# Mutating a nanobody against a Clostridium helix-turn-helix protein

The target was a DNA-binding helix-turn-helix protein from Clostridium.

Target sequence: MEILTLGEKIKRRRKELDMTLKDLAADRITPGQISLVESGRSNPSMDLLEYLAGALKTSTEYLMESEETQAEKICMYYEQMAEAYILTEDYITAEKYIENAMFYAEKYNLEYRKAKNLHLRATIHKRKR

Starting nanobody, numbered sequentially along the chain: QVKLQQSGGGLVQPGGSLRLSCAASESISSSSLMGWYRQAPGNQRELVATILSDGSTAYADSVKGRFTISRDNAKNTVYLQMNNLEPGDTAVYYCNLLRPFSPPEAEPYWGQGTQVTVSS

In silico complex, binder last:
């Protein structure tokens, strides 16, 4: 799984839509300026960001989402997978998902996510008895 | 973006039955995880039924034998059949869709919630 910078989100989405730098730049900006934004060497104004979100059929909210928020969403994904596998009593698979969630929670110092995953581990231990 | 539209809740007497439906706005991949959560006032949301990617189902102990989750892929719809309802089943029920992970689609999708009230 990847956490993406603003520029990386723009580049990935542009390629998903089979667009060149020129296609995305259109008559709004130059292809060179798009390249600088994608590489993180230029920060787009809010007006440009709104244009890019529209052209890329996405939202400014997604493009502006911080790495910390992305990590939190990744944790929540793994936590839901773990909850499902706990219900099936597949504790080996559930624990693998908890480890994945804890990796991101620790890396990004997400205290609530750490507490949630410790609770999931405790739930597994309780159910194994 | 997937939208989940729920229906089928309401007020029922103890021992009664309800069937909840959750229709997705897009085709639901067989690799997706579907589930039903519920939340009573003052409690955390809890998972009560799920269909795993291999099609197997699982239930919380409190609802085993009474609730049945099923999926109709042709209709992009998941169901929760709730039988022999008890007052403790009173909650808002939420449909959940968890797609294979991708950064743009990392967060799970939730239905709008359906109130189920079991009262004599």
């Amino acid at each position: 799984m990847e956490i993406l910078t603003l520029g990386e989100k723009i580049k990935r989405r542009r390629k998903e839509l089979d667009m060149t730098l020129k296609d995305l730049a259109a008559d709004r900006i130059t292809p060179g300026q798009i390249s600088l934004v994608e590489s993180g060497r230029s920060n787009p104004s809010m007006d440009l960001l709104e244009y890019l979100a529209g052209a890329l059929k996405t939202s400014t909210e997604y493009l502006m989402e911080s790495e910390e928020t992305q990590a939190e969403k990744i944790c929540m994904y793994y936590e839901q997978m773990a909850e499902a596998y706990i219900l099936t009593e597949d504790y080996i698979t559930a624990e693998k998902y908890i480890e994945n969630a804890m990796f991101y929670a620790e890396k990004y110092n997400l205290e609530y996510r750490k507490a949630k995953n410790l609770h999931l581990r405790a739930t597994i231990h309780k159910r194994k008895r | 973006q997937v939208k989940l539209q729920q229906s089928g809740g309401g007020l029922v007497q103890p021992g009664g039955s309800l069937r909840l439906s959750c229709a997705a706005s897009e085709s639901i991949s067989s690799s997706s995880l579907m589930g039903w959560y519920r939340q009573a006032p003052g409690n955390q949301r809890e998972l009560v039924a799920t269909i795993l990617s291999d099609g197997s189902t699982a239930y919380a102990d409190s609802v085993k034998g009474r609730f049945t989750i099923s999926r109709d892929n042709a209709k992009n719809t998941v169901y929760l059949q709730m039988n022999n309802l008890e007052p403790g089943d009173t909650a808002v029920y939420y449909c959940n869709l968890l797609r294979p992970f991708s950064p743009p689609e990392a967060e799970p999708y939730w239905g709008q919630g359906t109130q189920v009230t079991v009262s004599s």

All structures and binding effects here were predicted from computer models, not measured.

## CDR2 and the target's Ala84 to Thr88

The first variant changed binder alanine 58 to leucine. The alanine, in CDR2, rested against target Leu87 and Thr88. In predicted binding, this variant fell far short of the starting design. No reliable bound arrangement emerged, which suggested too little room for a branched side chain.

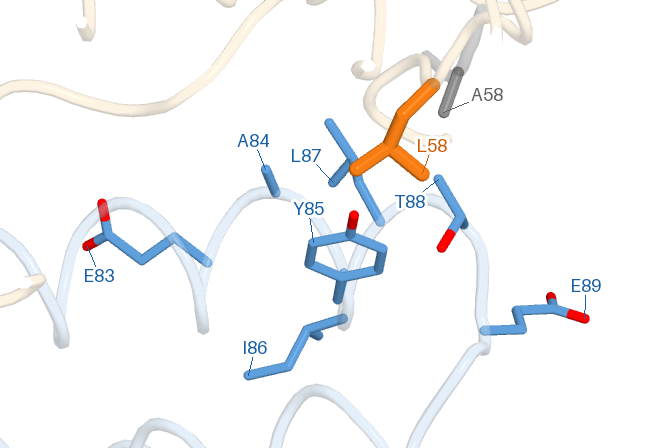
Alanine 58 to leucine, overlaid on the earlier pose, with the old side chain gray, the new one orange and target residues, including Leu87 and Thr88, blue. Only one of the repeated predictions is pictured each time, with dashes for its possible hydrogen bonds; the text counts only contacts that most of the models share.

The next variant changed the same alanine 58 to aspartate. With this mutation, predicted binding weakened sharply. Again the nanobody could not be placed with confidence. Aspartate is shorter than leucine, but it probably brought both extra bulk and an unpaired charge into a snug, largely nonpolar spot.

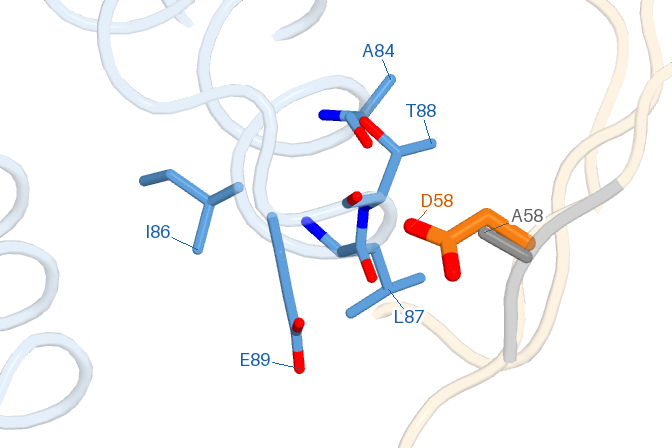
Alanine 58 to aspartate, overlaid on the earlier pose beside target Leu87, Thr88 and Glu89.

Also in CDR2 came threonine 50 to lysine, replacing a residue that lay against target Ala84. When lysine went in, predicted affinity fell. It hydrogen bonded to target Gln80, but the nanobody shifted: binder Leu52 and Ala58 traded target Thr88 for Ala84, and binder Leu98 lost target Met81. Accommodating the long side chain seemed to cost more than the new bond returned.

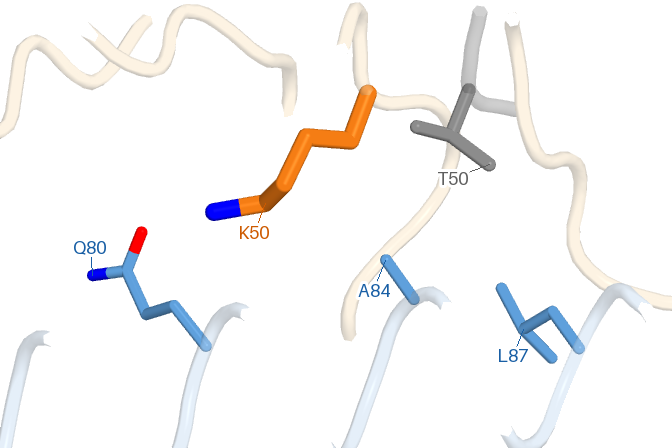
Threonine 50 to lysine, with target Gln80, Ala84 and Leu87.

## The loops along the target's Tyr77 to Tyr85 and beside Tyr62

In CDR3, leucine 98 to methionine was paired with phenylalanine 101 to isoleucine. The leucine sat against target Tyr77, Gln80 and Met81, while the phenylalanine only grazed target Met1. The pair roughly matched the starting design in predicted binding and was not kept. The methionine lost the Met81 contact, while the isoleucine settled against target Met1 and Ile74, so losses and gains may have cancelled.

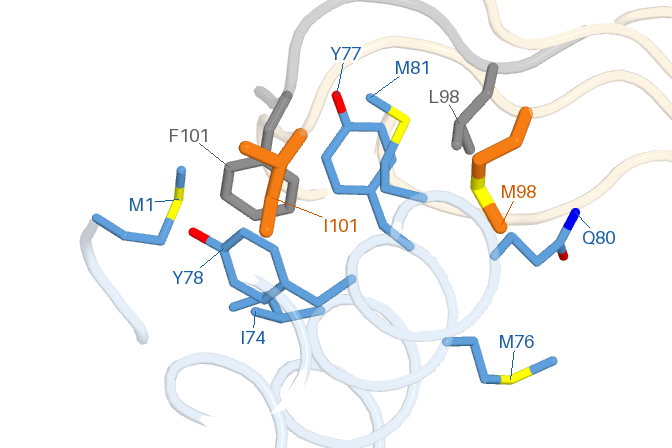
Leucine 98 to methionine and phenylalanine 101 to isoleucine, with target Met1, Ile74, Tyr77, Gln80 and Met81.

Arginine 99 to tyrosine altered a CDR3 residue that just brushed target Tyr77. With tyrosine there, predicted binding held about steady, and the starting design stayed. The ring made equally little contact, suggesting a position at the margin of the interface.

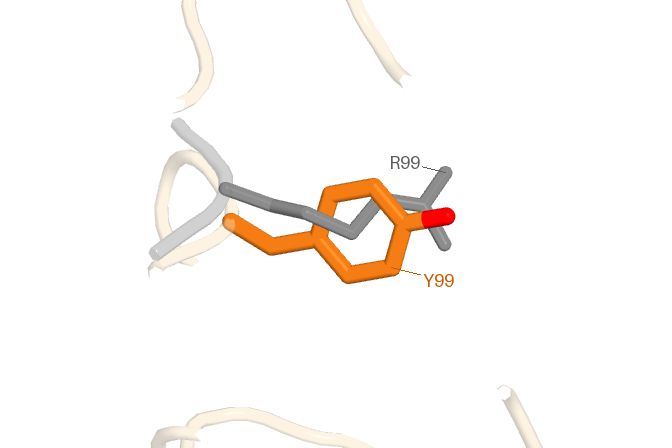
Arginine 99 to tyrosine, with no target residue near enough to draw.

Back in CDR2, leucine 52 to isoleucine came with serine 53 to proline. The leucine contacted target Tyr85 and Thr88, and the serine had no consistent partner. When both went in, predicted affinity rose, making this the best design so far. Binder Ile52 kept the same partners and Pro53 lightly touched target Met81 and Tyr85, although binder Glu107 no longer nestled against target Lys73. The more constrained residues may have steadied the loop, but neither was tested alone. Both were carried forward.

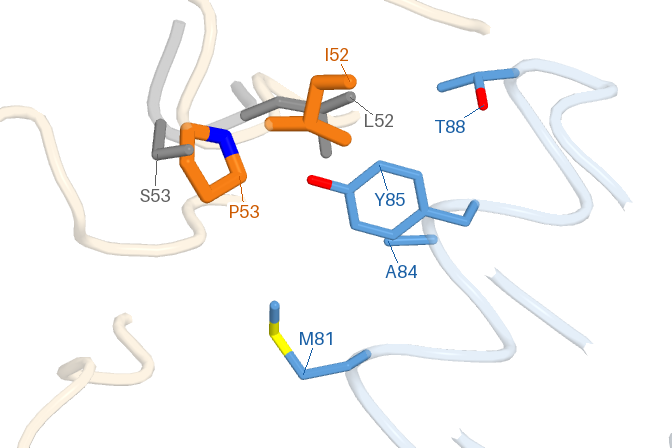
Leucine 52 to isoleucine and serine 53 to proline, with target Met81, Ala84, Tyr85 and Thr88.

Glutamate 105 to tryptophan replaced a CDR3 residue with no lasting target contact. The variant was predicted to bind about as well as the best design so far and was set aside. The tryptophan only skimmed target Tyr62, probably burying too little surface to matter.

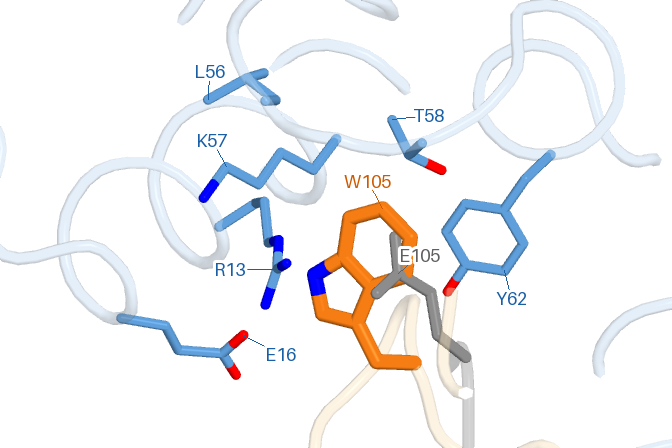
Glutamate 105 to tryptophan, with target Leu56, Lys57, Thr58 and Tyr62.

Another CDR3 variant combined leucine 98 to tyrosine with proline 104 to asparagine. The leucine touched target Tyr77, Gln80 and Met81, and the proline leaned on target Tyr62. With these mutations, predicted binding weakened greatly. The tyrosine missed Met81, the asparagine hardly reached Tyr62, and binder Leu33 and Leu47 lost target Ala84, despite some gains elsewhere. An oversized ring, a looser loop or both could have been responsible.

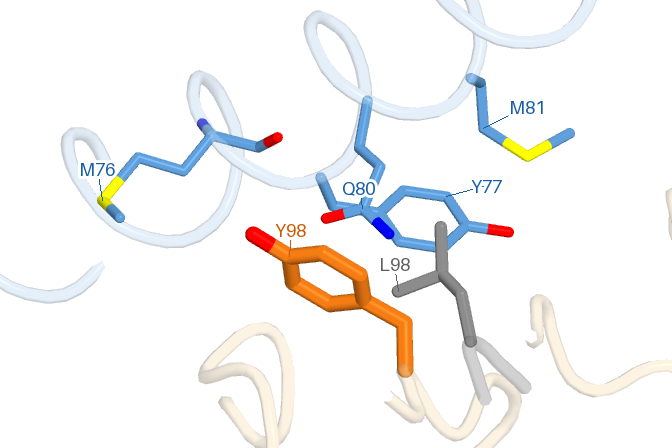
Leucine 98 to tyrosine, with target Met76, Tyr77, Gln80 and Met81.

Leucine 33 to glutamine in CDR1 was tried with isoleucine 52 to methionine in CDR2. The leucine covered target Met81 and Ala84, and the isoleucine met target Tyr85 and Thr88. When this pair went in, modelled affinity fell. Both positions kept their partners, and the methionine even added Ala84, so the contacts did not explain the drop. One possibility was the cost of burying a polar amide against nonpolar side chains.

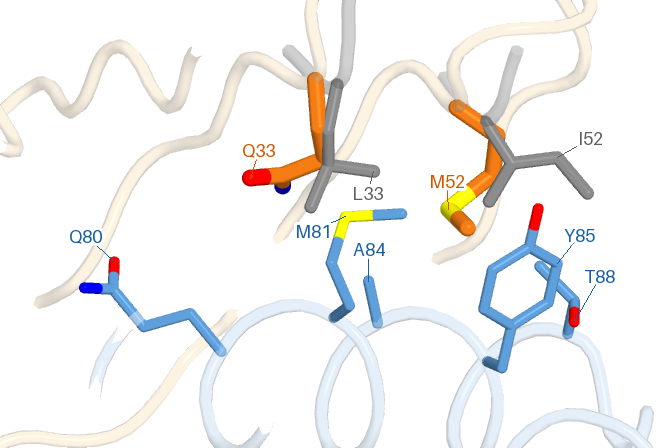
Leucine 33 to glutamine and isoleucine 52 to methionine, with target Met81, Ala84, Tyr85 and Thr88.

## The target's helical face from Lys73 to Thr88

Alanine 106 to threonine changed a CDR3 residue that had no regular contact with the target. This variant outperformed the best design so far in predicted binding, and the mutation was carried forward. The threonine itself only brushed target Lys73, but binder Glu107 regained its close fit against that lysine and binder Pro103 met target Tyr62, while framework Leu47 lost target Ala84. The benefit therefore looked indirect, perhaps through the shape of the loop.

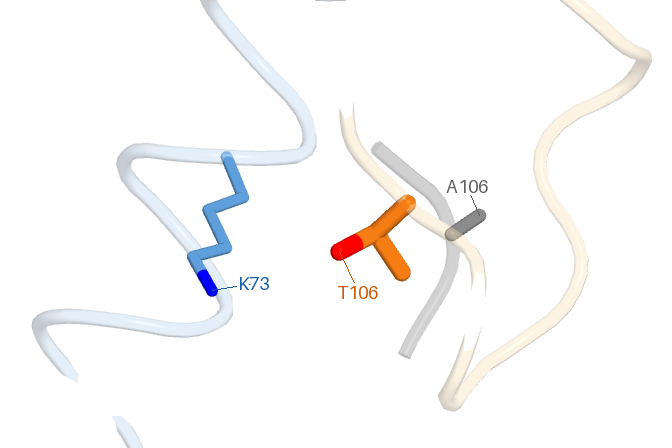
Alanine 106 to threonine, with target Lys73.

Next came leucine 33 to valine with leucine 98 to aspartate. Both leucines touched target Gln80 and Met81, with the CDR1 residue also reaching target Ala84 and the CDR3 residue target Tyr77. With both replaced, predicted binding weakened severely, and no dependable complex was obtained. Shrinking one hydrophobic side chain and charging the other plausibly undid the central patch, though their shares could not be separated.

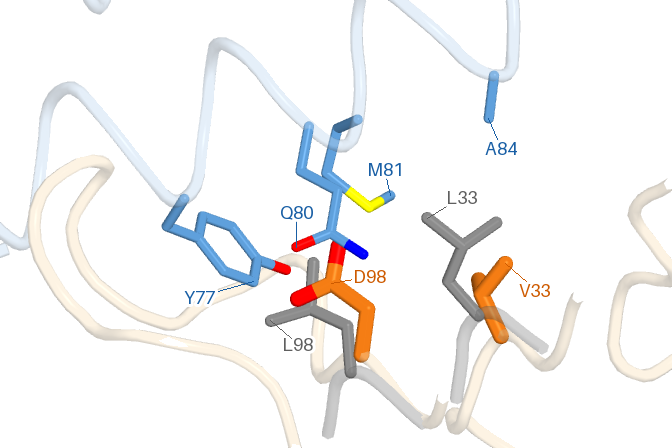
Leucine 33 to valine and leucine 98 to aspartate, overlaid on the earlier pose beside target Tyr77, Gln80, Met81 and Ala84.

Alanine 58 to glutamate was combined with phenylalanine 101 to isoleucine. The alanine still sat on target Leu87 and Thr88, while the phenylalanine now lay against target Met1, Lys73, Ile74 and Tyr77. When these went in, predicted affinity fell steeply, leaving the binding geometry uncertain. Glutamate was the likelier cause, given the other results at position 58 and the earlier neutral variant containing Ile101. However, the phenylalanine now had more contacts to lose.

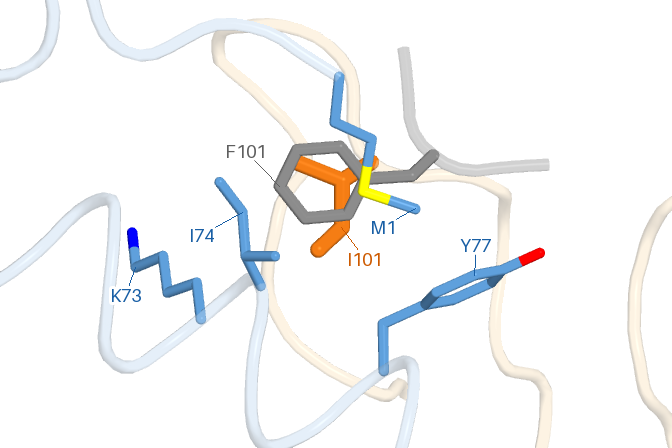
Phenylalanine 101 to isoleucine, with target Met1, Lys73, Ile74 and Tyr77.

## CDR3 around the target's Gln80

Leucine 98 to asparagine changed only the residue lying across target Tyr77, Gln80 and Met81. It underperformed the best design so far in predicted binding. The asparagine hydrogen bonded to Gln80 but lost Met81, and binder Leu33, Ile52 and Pro53 also gave up contacts. New interactions, including a salt bridge from binder Asp61 to target Arg127, did not compensate. Since methionine had also lost Met81 in a variant that held steady, a nonpolar side chain of about leucine's size probably mattered more than that particular contact.

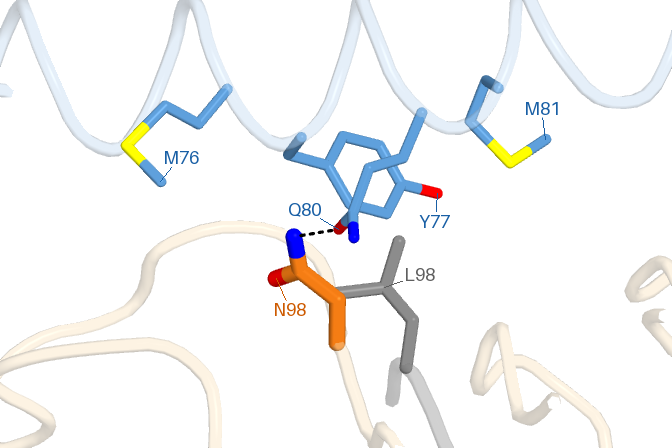
Leucine 98 to asparagine, with target Tyr77, Gln80 and Met81.

Glutamate 107 to tyrosine replaced a side chain that lay along target Lys73 and formed a salt bridge with it. With tyrosine, predicted binding weakened. The new residue contacted target Lys73, Met76 and Tyr77 and hydrogen bonded to Gln80, but the charge pair was gone, and binder Leu33 and Pro53 lost target Gln80 and Tyr85, respectively. The salt bridge was apparently worth more than the broader contact.

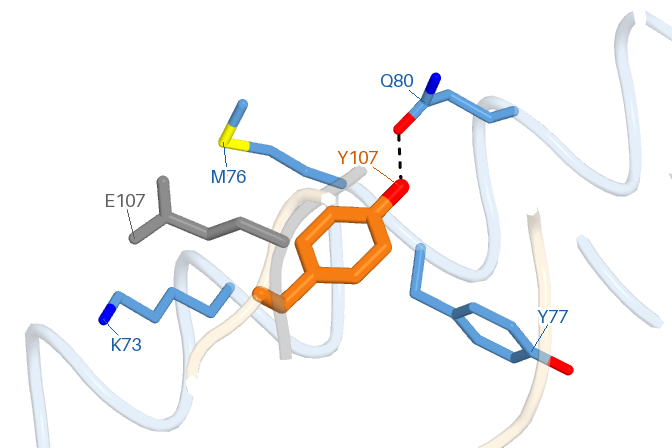
Glutamate 107 to tyrosine, with target Lys73, Met76, Tyr77 and Gln80.

Proline 108 to tyrosine altered the neighboring residue, which by then only grazed target Gln80. When tyrosine went in here, predicted affinity fell a long way. The ring reached target Met76, but binder Glu107 lost its salt bridge to target Lys73. The proline may have held the backbone in a shape that positioned the glutamate.

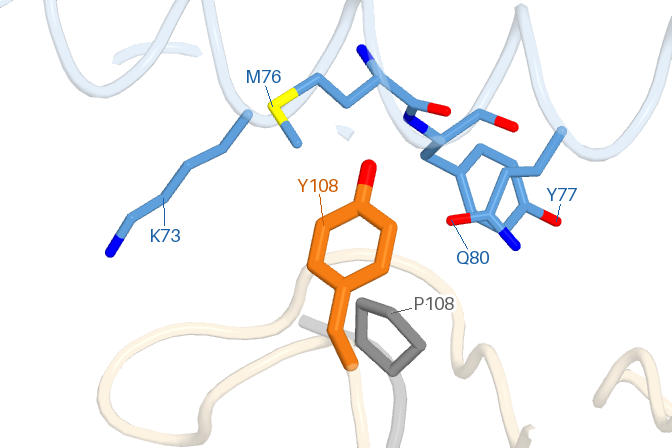
Proline 108 to tyrosine, with target Lys73, Met76, Tyr77 and Gln80.

## The interface as a whole

The best design overall carried leucine 52 to isoleucine, serine 53 to proline and alanine 106 to threonine. It was predicted to bind far better than the starting nanobody, with a confidently modelled interface.

Final sequence: QVKLQQSGGGLVQPGGSLRLSCAASESISSSSLMGWYRQAPGNQRELVATIIPDGSTAYADSVKGRFTISRDNAKNTVYLQMNNLEPGDTAVYYCNLLRPFSPPETEPYWGQGTQVTVSS

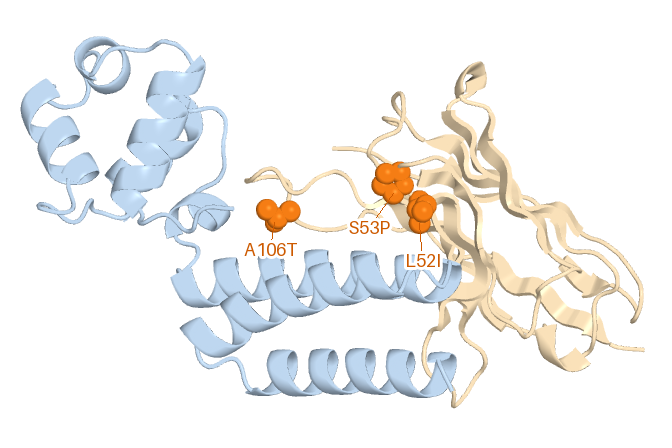
The final complex, with the target pale blue, the binder pale orange and the mutated side chains as orange spheres.

The predictions favored a closely fitted, mostly hydrophobic surface along the target helix from Lys73 to Thr88. Binder Leu33 and Leu98 covered the middle around target Met81, while binder Tyr37 and Asn96 hydrogen bonded to target Gln80. At one end, binder Ile52 and Pro53 met target Tyr85, and binder Leu47 met target Leu87. Small residues were preferred alongside them, namely threonine at 50 and especially alanine at 58.

At the other end, the predictions favored a hydrophobic residue at binder position 101 near target Ile74, binder Pro103 and Pro104 against target Tyr62, and a glutamate at 107, flanked by Thr106 and Pro108, to pair with target Lys73. Aromatic residues at binder positions 99 and 105 offered no gain. The changes to avoid, by these predictions, were larger or charged residues at 50 and 58, polar residues in the central leucine patch, and tyrosines at 107 or 108 that added contact at the expense of the salt bridge.